Substitutions in a nanobody against 14-3-3 protein epsilon

The surface this nanobody covers on 14-3-3 protein epsilon is formed by two helical stretches and the loop that joins them. It mixes nonpolar side chains with charged and polar ones, so a binder has to match both its shape and its chemistry.

Target sequence: QLCCLVFFRKGDYNRYLAEFATDEERKNAAEASLKAYKEASDLAETDLKPTHPIRLGLALNFSVFYYEILNSPDRACRLAKQAFDDAIAELDTLNEDSYKDSTLIMQLLRDNLTLWTSDMHGEPGDQGQEQVEDLETEQS

Starting nanobody: QLQLVESGGGLVQAGGSMRLSCAASGTAEIFSMGWHRQAPGKQRELVAKIIIGTPKYDDSVKGRFTISRDNTKNTVYLQMNSLKVEDTAVYYCAAIAYSGKIELYWGQGTQVTVSS

Co-folded model of the target and the binder:
Amino acid sequence: QLCCLVFFRKGDYNRYLAEFATDEERKNAAEASLKAYKEASDLAETDLKPTHPIRLGLALNFSVFYYEILNSPDRACRLAKQAFDDAIAELDTLNEDSYKDSTLIMQLLRDNLTLWTSDMHGEPGDQGQEQVEDLETEQS
Amino acid sequence: QLQLVESGGGLVQAGGSMRLSCAASGTAEIFSMGWHRQAPGKQRELVAKIIIGTPKYDDSVKGRFTISRDNTKNTVYLQMNSLKVEDTAVYYCAAIAYSGKIELYWGQGTQVTVSS
């Protein structure tokens, strides 16, 4: 439960380090970020339902890592789509406690997927929203 | 921006069969469609749903009910066989769809009454 958040934050921290780094430092930060996000994902799959806002937010940020740091749009899209589809499958049984938070993050996943599939078709997106590509701004 | 219209409910004797239909209209992108039911004095509960061609069923109806979807009409069906008195309920069509945001949409419901 709380262990998932520790690895989630470690993934985020190292992704930000990779954004500012070059060459070997970037590679090391990217590898640390990948390892941390994978550990967070394993814990989230064990401890959290697919609709849980932490699990969804982790999938969102991990998918952005694949897209922006590893330049792997296929993996980014597969991860985001899997998280979205898994949440859709259970959304109709969700009590209303976290409905708003969960559907908001699901919308962010879908927005990224839309943007990323447009880029893969060779149409540079004027619709690269300034966007809500990850969860850095939310504190509730 | 999504409307769900149920049809097909009514009165049927135990052991009989009935088919419910739900037509979706509007501009929303539909991710999932399904059926829930609410018996008097009880909470609404899932009966069956279909996500990308994969049906899922509540244990109480497995083997008796079949959900299917006609994508060309945005219509979902619930074939109910071997009906029991405890299947008596208002049956609601539900959809998860996007039209500006992701929401769960409900129909108005159709009564199914199974008499012994």

The structures and binding changes described here come from a computer model's assessment of each variant, not from measurement. Residues are numbered sequentially along each chain, with no antibody numbering scheme.

The binder begins with all three of its complementarity-determining regions (CDRs) on the target. In CDR1, E29 pairs with target R110, and F31 lies against target F84 and I88. In CDR2, K49 reaches target A89 and D92, while I51 rests on A89. In CDR3, I96 meets target L91, Y98 meets target Q107 and R110, and I102 meets target F84 and M106. Binder L104 and the framework residue H36 both touch target D92. Each round alters the current lead, the best design so far, and is judged against it. Every substitution is in the binder.

Round 1. F31->W enlarges the CDR1 ring that lies against target F84 and I88. The predicted verdict on the variant is detrimental. The model cannot place this nanobody with confidence, so there are no reliable new contacts to read. The double ring of tryptophan may be too bulky for the space that phenylalanine occupies.

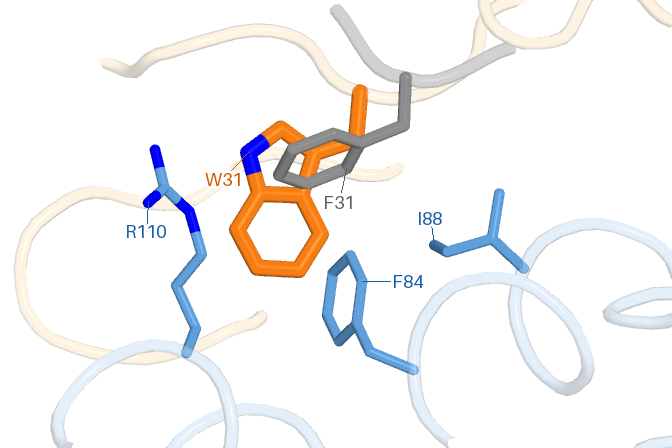
F31->W is shown near target F84, I88 and R110, with the old side chain gray, the new one orange and target residues blue. Throughout, dashed lines are the polar contacts of just the one model drawn; a bond that most other predictions lack is treated as absent in the text.

Round 2. E103->P changes a CDR3 residue that has no consistent contact with the target. Its predicted effect on binding is detrimental, and the variant has no dependable docking position. Proline restricts the backbone and removes an amide hydrogen, so it may distort the loop between binder I102 and L104, both of which do touch the target.

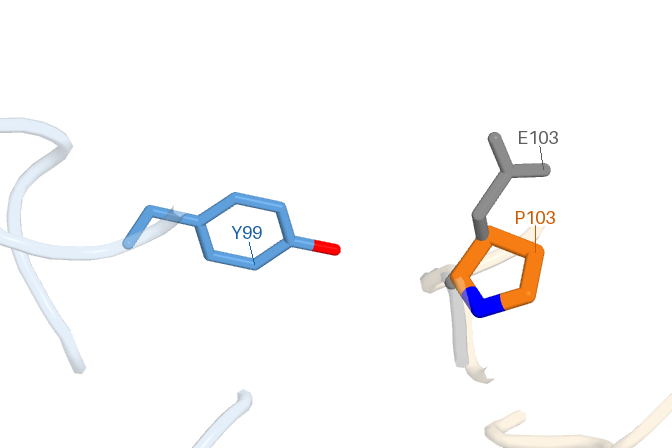
E103->P is shown near target Y99, with the variant laid onto the earlier design's pose.

Round 3. S32->R puts a long, positive side chain in CDR1, where serine only grazes target I88. Predicted binding seems weaker than for the current lead. How the variant sits is uncertain, but arginine may lack room here, and its charge would be costly to bury beside an isoleucine.

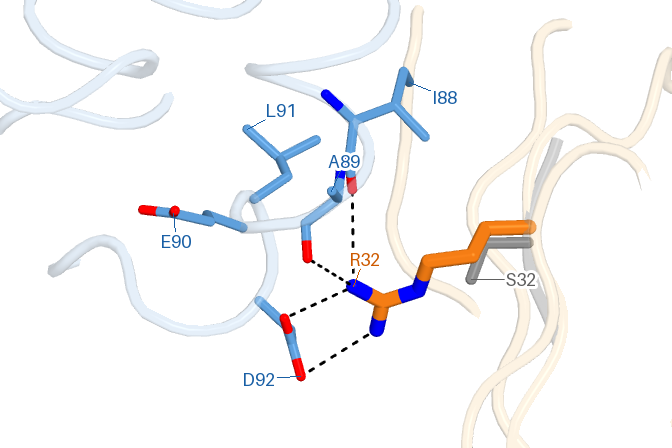
S32->R is shown with the target stretch from I88 to D92.

Round 4. I52->F + I96->L + L104->K alters CDR2 and CDR3 together. Binder I52 brushes target D85, I96 rests on target L91, and L104 lies against target D92. The model judges the combination detrimental and offers no trustworthy arrangement of the complex. Lysine might be expected to pair with the aspartate, but with three simultaneous changes its own effect cannot be read.

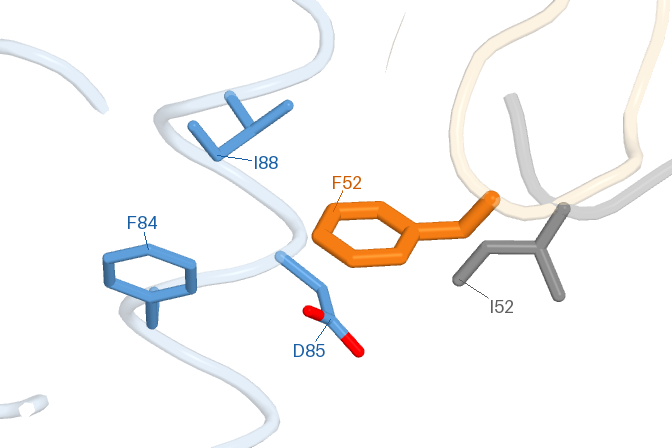
I52->F is shown near target F84, D85 and I88, overlaid on the earlier design's pose.

Round 5. L104->R changes only the CDR3 leucine that lies against target D92. The computed effect on binding is unfavorable, and the nanobody's placement becomes unreliable. A nearby acid does not guarantee a useful salt bridge. Binder K49 already pairs with D92, and leucine probably supplies a compact fit that arginine cannot reproduce.

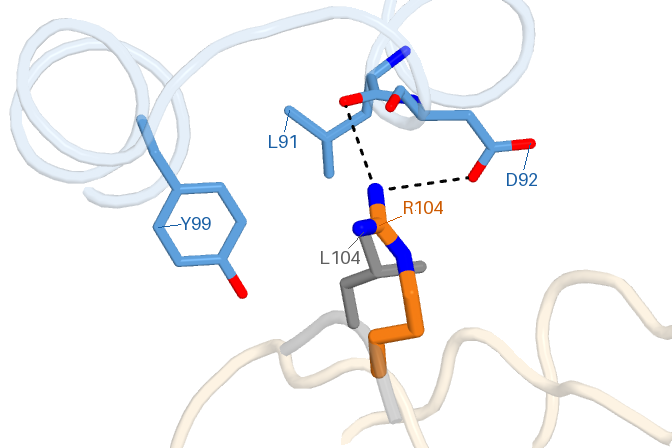
L104->R is shown with target L91, D92 and Y99.

Round 6. I96->L swaps the CDR3 residue touching target L91 for its isomer. Modelled binding strength seems lower than for the current lead, and no clear binding geometry emerges. The two residues are alike in size and hydrophobicity, so shape is the likely cause: isoleucine branches at the beta carbon, next to the backbone, while leucine branches one carbon farther out.

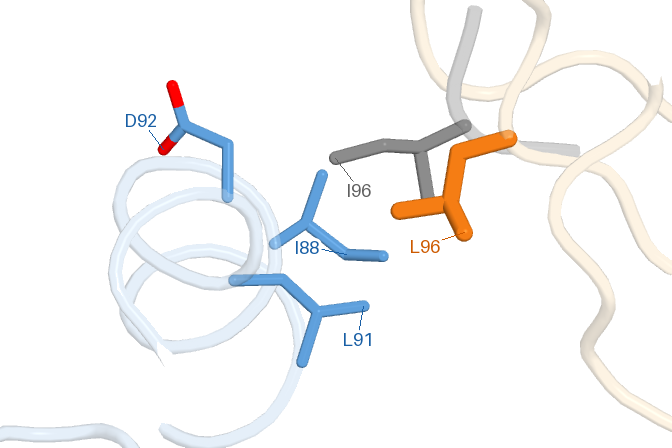
I96->L is shown with target I88, L91 and D92.

Round 7. I51->V removes one carbon from the CDR2 side chain resting on target A89. The predicted verdict is beneficial, and this variant becomes the current lead. V51 keeps the A89 contact and adds target I88, while binder I102 gains contact with target Q107. Since a shorter side chain touches more of the target, the trimming may let the whole nanobody settle a little differently.

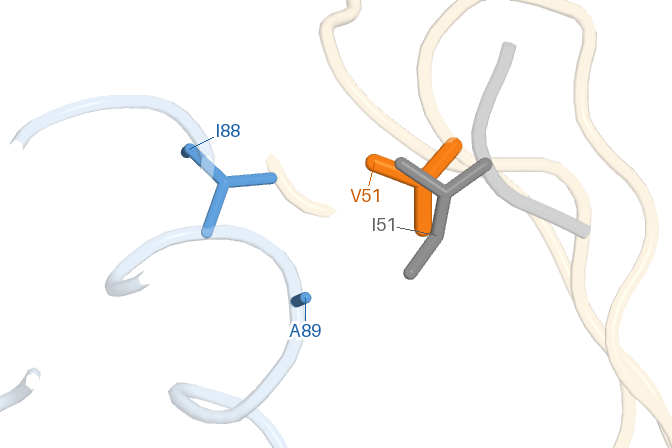
I51->V is shown with target I88 and A89.

Round 8. I96->Y introduces a large aromatic ring at a CDR3 position that, in the current lead, touches both target I88 and L91. The predicted effect on binding is severely detrimental. The model finds no convincing fit, plausibly because tyrosine overfills a space suited to a compact, branched side chain.

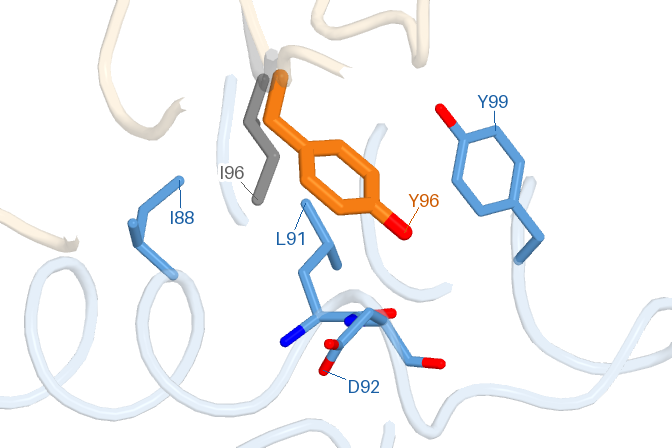
I96->Y is shown with target I88, L91, D92 and Y99.

Round 9. E29->Y + I96->L + Y98->F replaces the glutamate paired with target R110, the isoleucine on target I88 and L91, and the tyrosine against target Q107. Computed binding seems far weaker than for the current lead, and the new contacts cannot be established. I96->L is already unfavorable alone in round 6, and removing a salt bridge may add to the cost, though the individual shares are unknown.

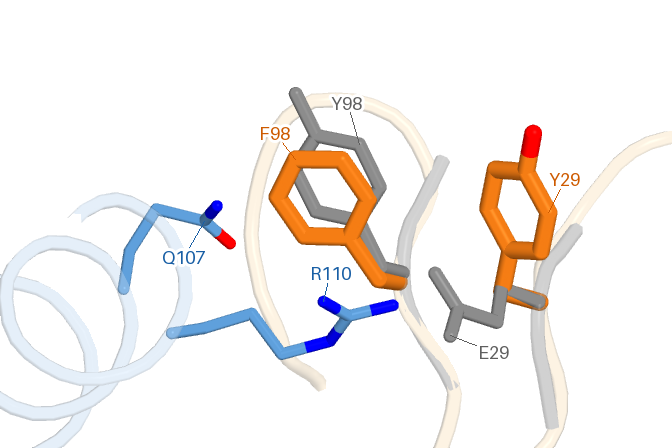
E29->Y + Y98->F is shown near target Q107 and R110, superimposed on the earlier design's pose.

Round 10. F31->L removes the CDR1 ring that now touches target F84, I88 and R110. The computed verdict is detrimental, with the binder's orientation left in doubt. Leucine is still hydrophobic, but it lacks a flat face to lay against its neighbours. Together with round 1, this suggests that the position suits a single aromatic ring.

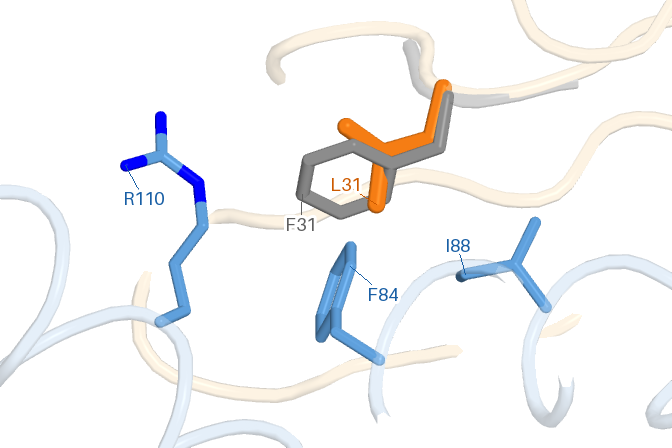
F31->L is shown near target F84, I88 and R110, laid onto the earlier design's pose.

Round 11. F31->S + Y98->R + L104->I changes that same ring, the tyrosine on target Q107 and the leucine on target D92. The modelled effect on binding is strongly detrimental, and no reliable complex results. Serine would give up most of the ring's packing, and arginine could be repelled by target R110. Either is plausible, but this round does not separate the three substitutions.

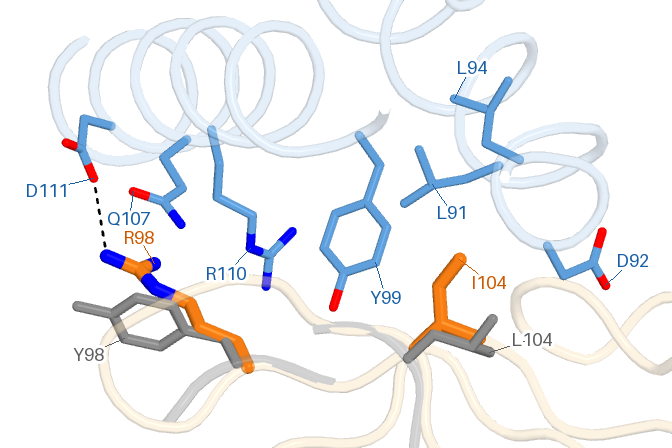
L104->I + Y98->R is shown with target residues including L91, D92, Q107 and R110.

Round 12. Y98->K + I102->Q + L104->D makes CDR3 much more polar. Binder Y98 touches target Q107, I102 sits among target F84, T103, M106 and Q107, and L104 meets target D92. Predicted binding strength falls far below that of the current lead. With no credible structure to inspect, we can only infer that lost nonpolar packing and like charges placed near target R110 and D92 may contribute.

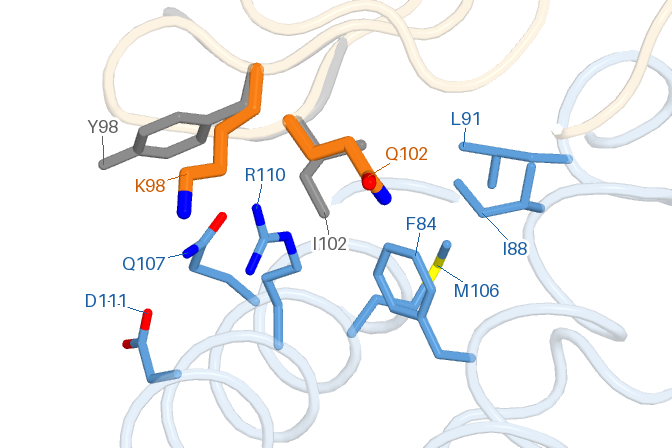
I102->Q + Y98->K is shown near target F84, M106, Q107 and R110, overlaid on the earlier design's pose.

Round 13. E29->G + I52->L + L104->R replaces the salt-bridge partner of target R110 and the residues lying against target D85 and D92. The model rates the variant detrimental and cannot settle where it binds. L104->R is unfavorable alone in round 5, and glycine removes a charge while possibly loosening CDR1. Little can be concluded about I52->L.

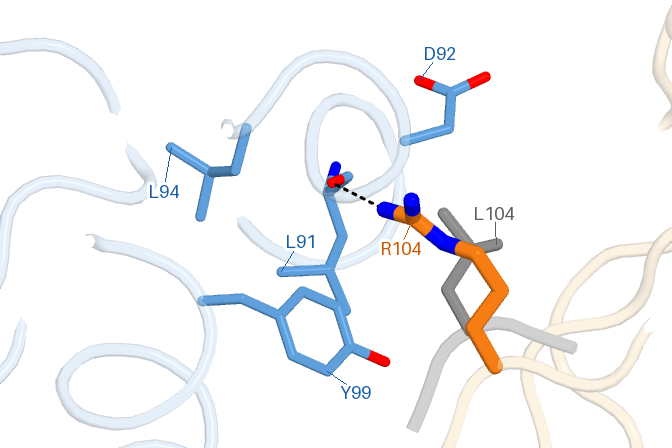
L104->R is shown with target L91, D92, L94 and Y99.

Round 14. F31->L + K49->I + Y98->E alters all three CDRs. Binder F31 touches target F84, I88 and R110, and Y98 touches target Q107. K49 forms a hydrogen bond to the backbone of target A89 and a salt bridge with target D92. The expected effect on binding is very unfavorable, and the modelled placement is too uncertain to interpret. Isoleucine can make neither of lysine's polar interactions, which may compound the loss of the ring at position 31.

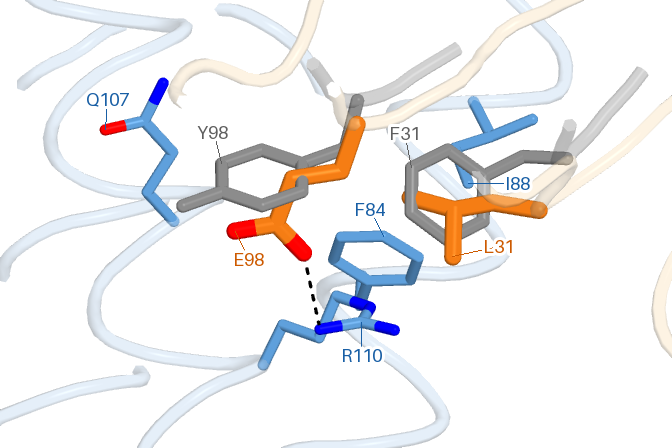
F31->L + Y98->E is shown with target F84, I88, Q107 and R110.

Round 15. F31->Y adds a hydroxyl to the ring touching target F84, I88 and R110. Predicted binding seems far stronger than for the current lead, so Y31 is carried forward with V51. Tyrosine stays against F84 and I88 and now forms a hydrogen bond to R110, although binder I102 loses contact with target T103. The likely advantage is that one side chain matches both kinds of surface, with its ring on the nonpolar patch and its hydroxyl at the charged edge.

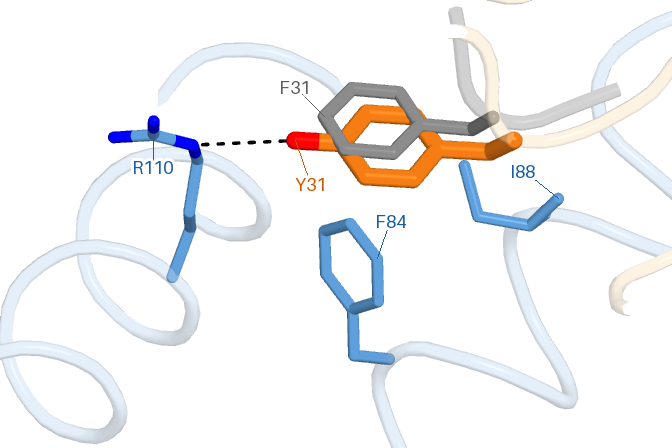
F31->Y is shown with target F84, I88 and R110.

Round 16. E29->Y + K49->N + K56->F replaces three charged residues. Binder E29 pairs with target R110, K49 holds target D92 and the A89 backbone, and K56 in CDR2 has no persistent target contact. The predicted verdict is strongly detrimental, with no well-defined docking. Losing both salt bridges is a reasonable explanation, though neither loss is tested alone.

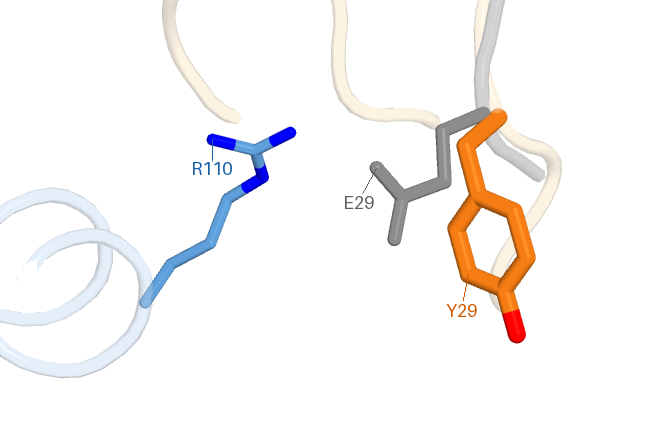
E29->Y is shown near target R110, superimposed on the earlier design's pose.

Round 17. I52->F + I96->V + Y98->F changes the isoleucine on target D85, the isoleucine on target I88 and L91, and the tyrosine now on target Q107 and R110. The computed effect on binding is favorable, and all three substitutions join the current lead. F52 reaches target I88 as well as D85, while V96 and F98 keep their predecessors' partners. Binder L104 gains target L91, and V51 loses target I88. The larger residue at 52 may improve coverage while valine preserves beta branching at 96, but the gain can be credited only to the set.

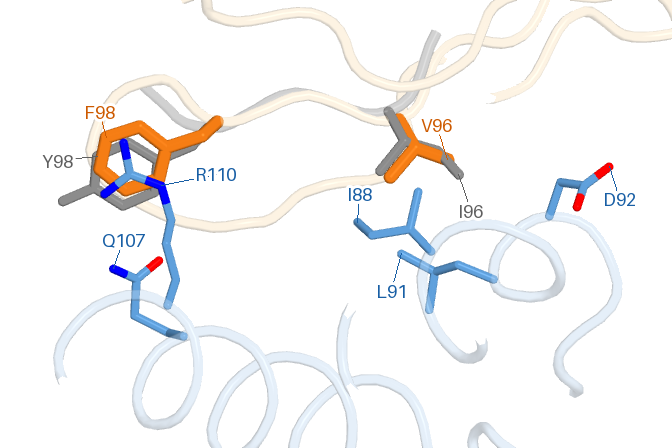
I96->V + Y98->F is shown with target I88, L91, D92, Q107 and R110.

Round 18. V51->Y + V96->L + E103->R enlarges the valine on target A89 and the valine on target I88 and L91, and reverses the charge of a residue that just skims target Y99. Modelled binding seems far weaker than for the current lead. The new side chains keep the same partners, but binder H36 loses its hydrogen bond and packing with target D92, F98 loses target Q107, and I102 gains target T103. Added bulk may shift the nanobody enough to break contacts elsewhere, though no single substitution can be blamed.

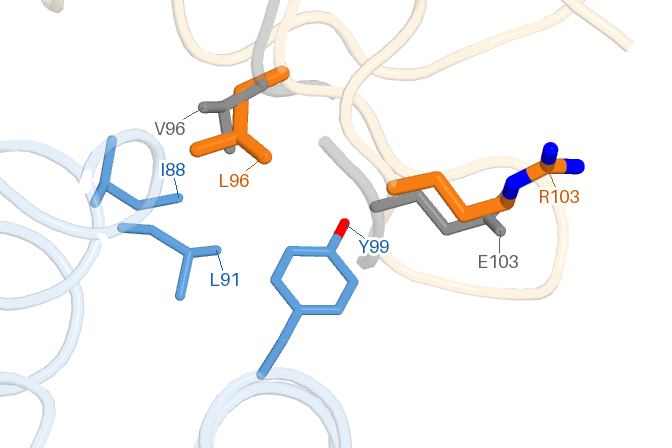
V96->L + E103->R is shown with target I88, L91 and Y99.

The best design overall is that of round 17, which differs from the start by F31->Y + I51->V + I52->F + I96->V + Y98->F. It is predicted to bind far better than the starting nanobody, and its interface is modelled with confidence.

Final nanobody: QLQLVESGGGLVQAGGSMRLSCAASGTAEIYSMGWHRQAPGKQRELVAKIVFGTPKYDDSVKGRFTISRDNTKNTVYLQMNSLKVEDTAVYYCAAVAFSGKIELYWGQGTQVTVSS

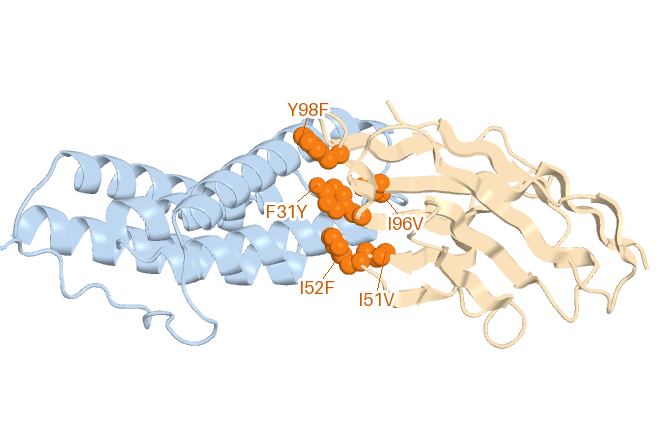
The whole final complex is shown with the target pale blue, the binder pale orange and the side chains that differ from the start as orange spheres.

Against this target, the predictions favor closely fitted nonpolar side chains over target F84, I88, A89 and L91. Binder position 31 does best with tyrosine, whose single ring packs while its hydroxyl reaches target R110. Position 51 favors a small valine, and position 96 a beta-branched valine or isoleucine. Phenylalanines at 52 and 98 fit well, with support only as part of a combination. Binder I102 covers target F84 and M106, L104 covers target L91, D92 and Y99, and the two add backbone hydrogen bonds with target Q107 and Y99, respectively.

Around this core, the favored designs keep binder E29 paired with target R110, and binder K49 and H36 engaged with target D92, although none of these residues is tested alone. The predictions argue against tryptophan or leucine at 31, leucine or tyrosine at 96, arginine at 32 or 104, and proline at 103. They also disfavor combinations that remove the salt bridges or trade the packing residues of CDR3 for charged ones.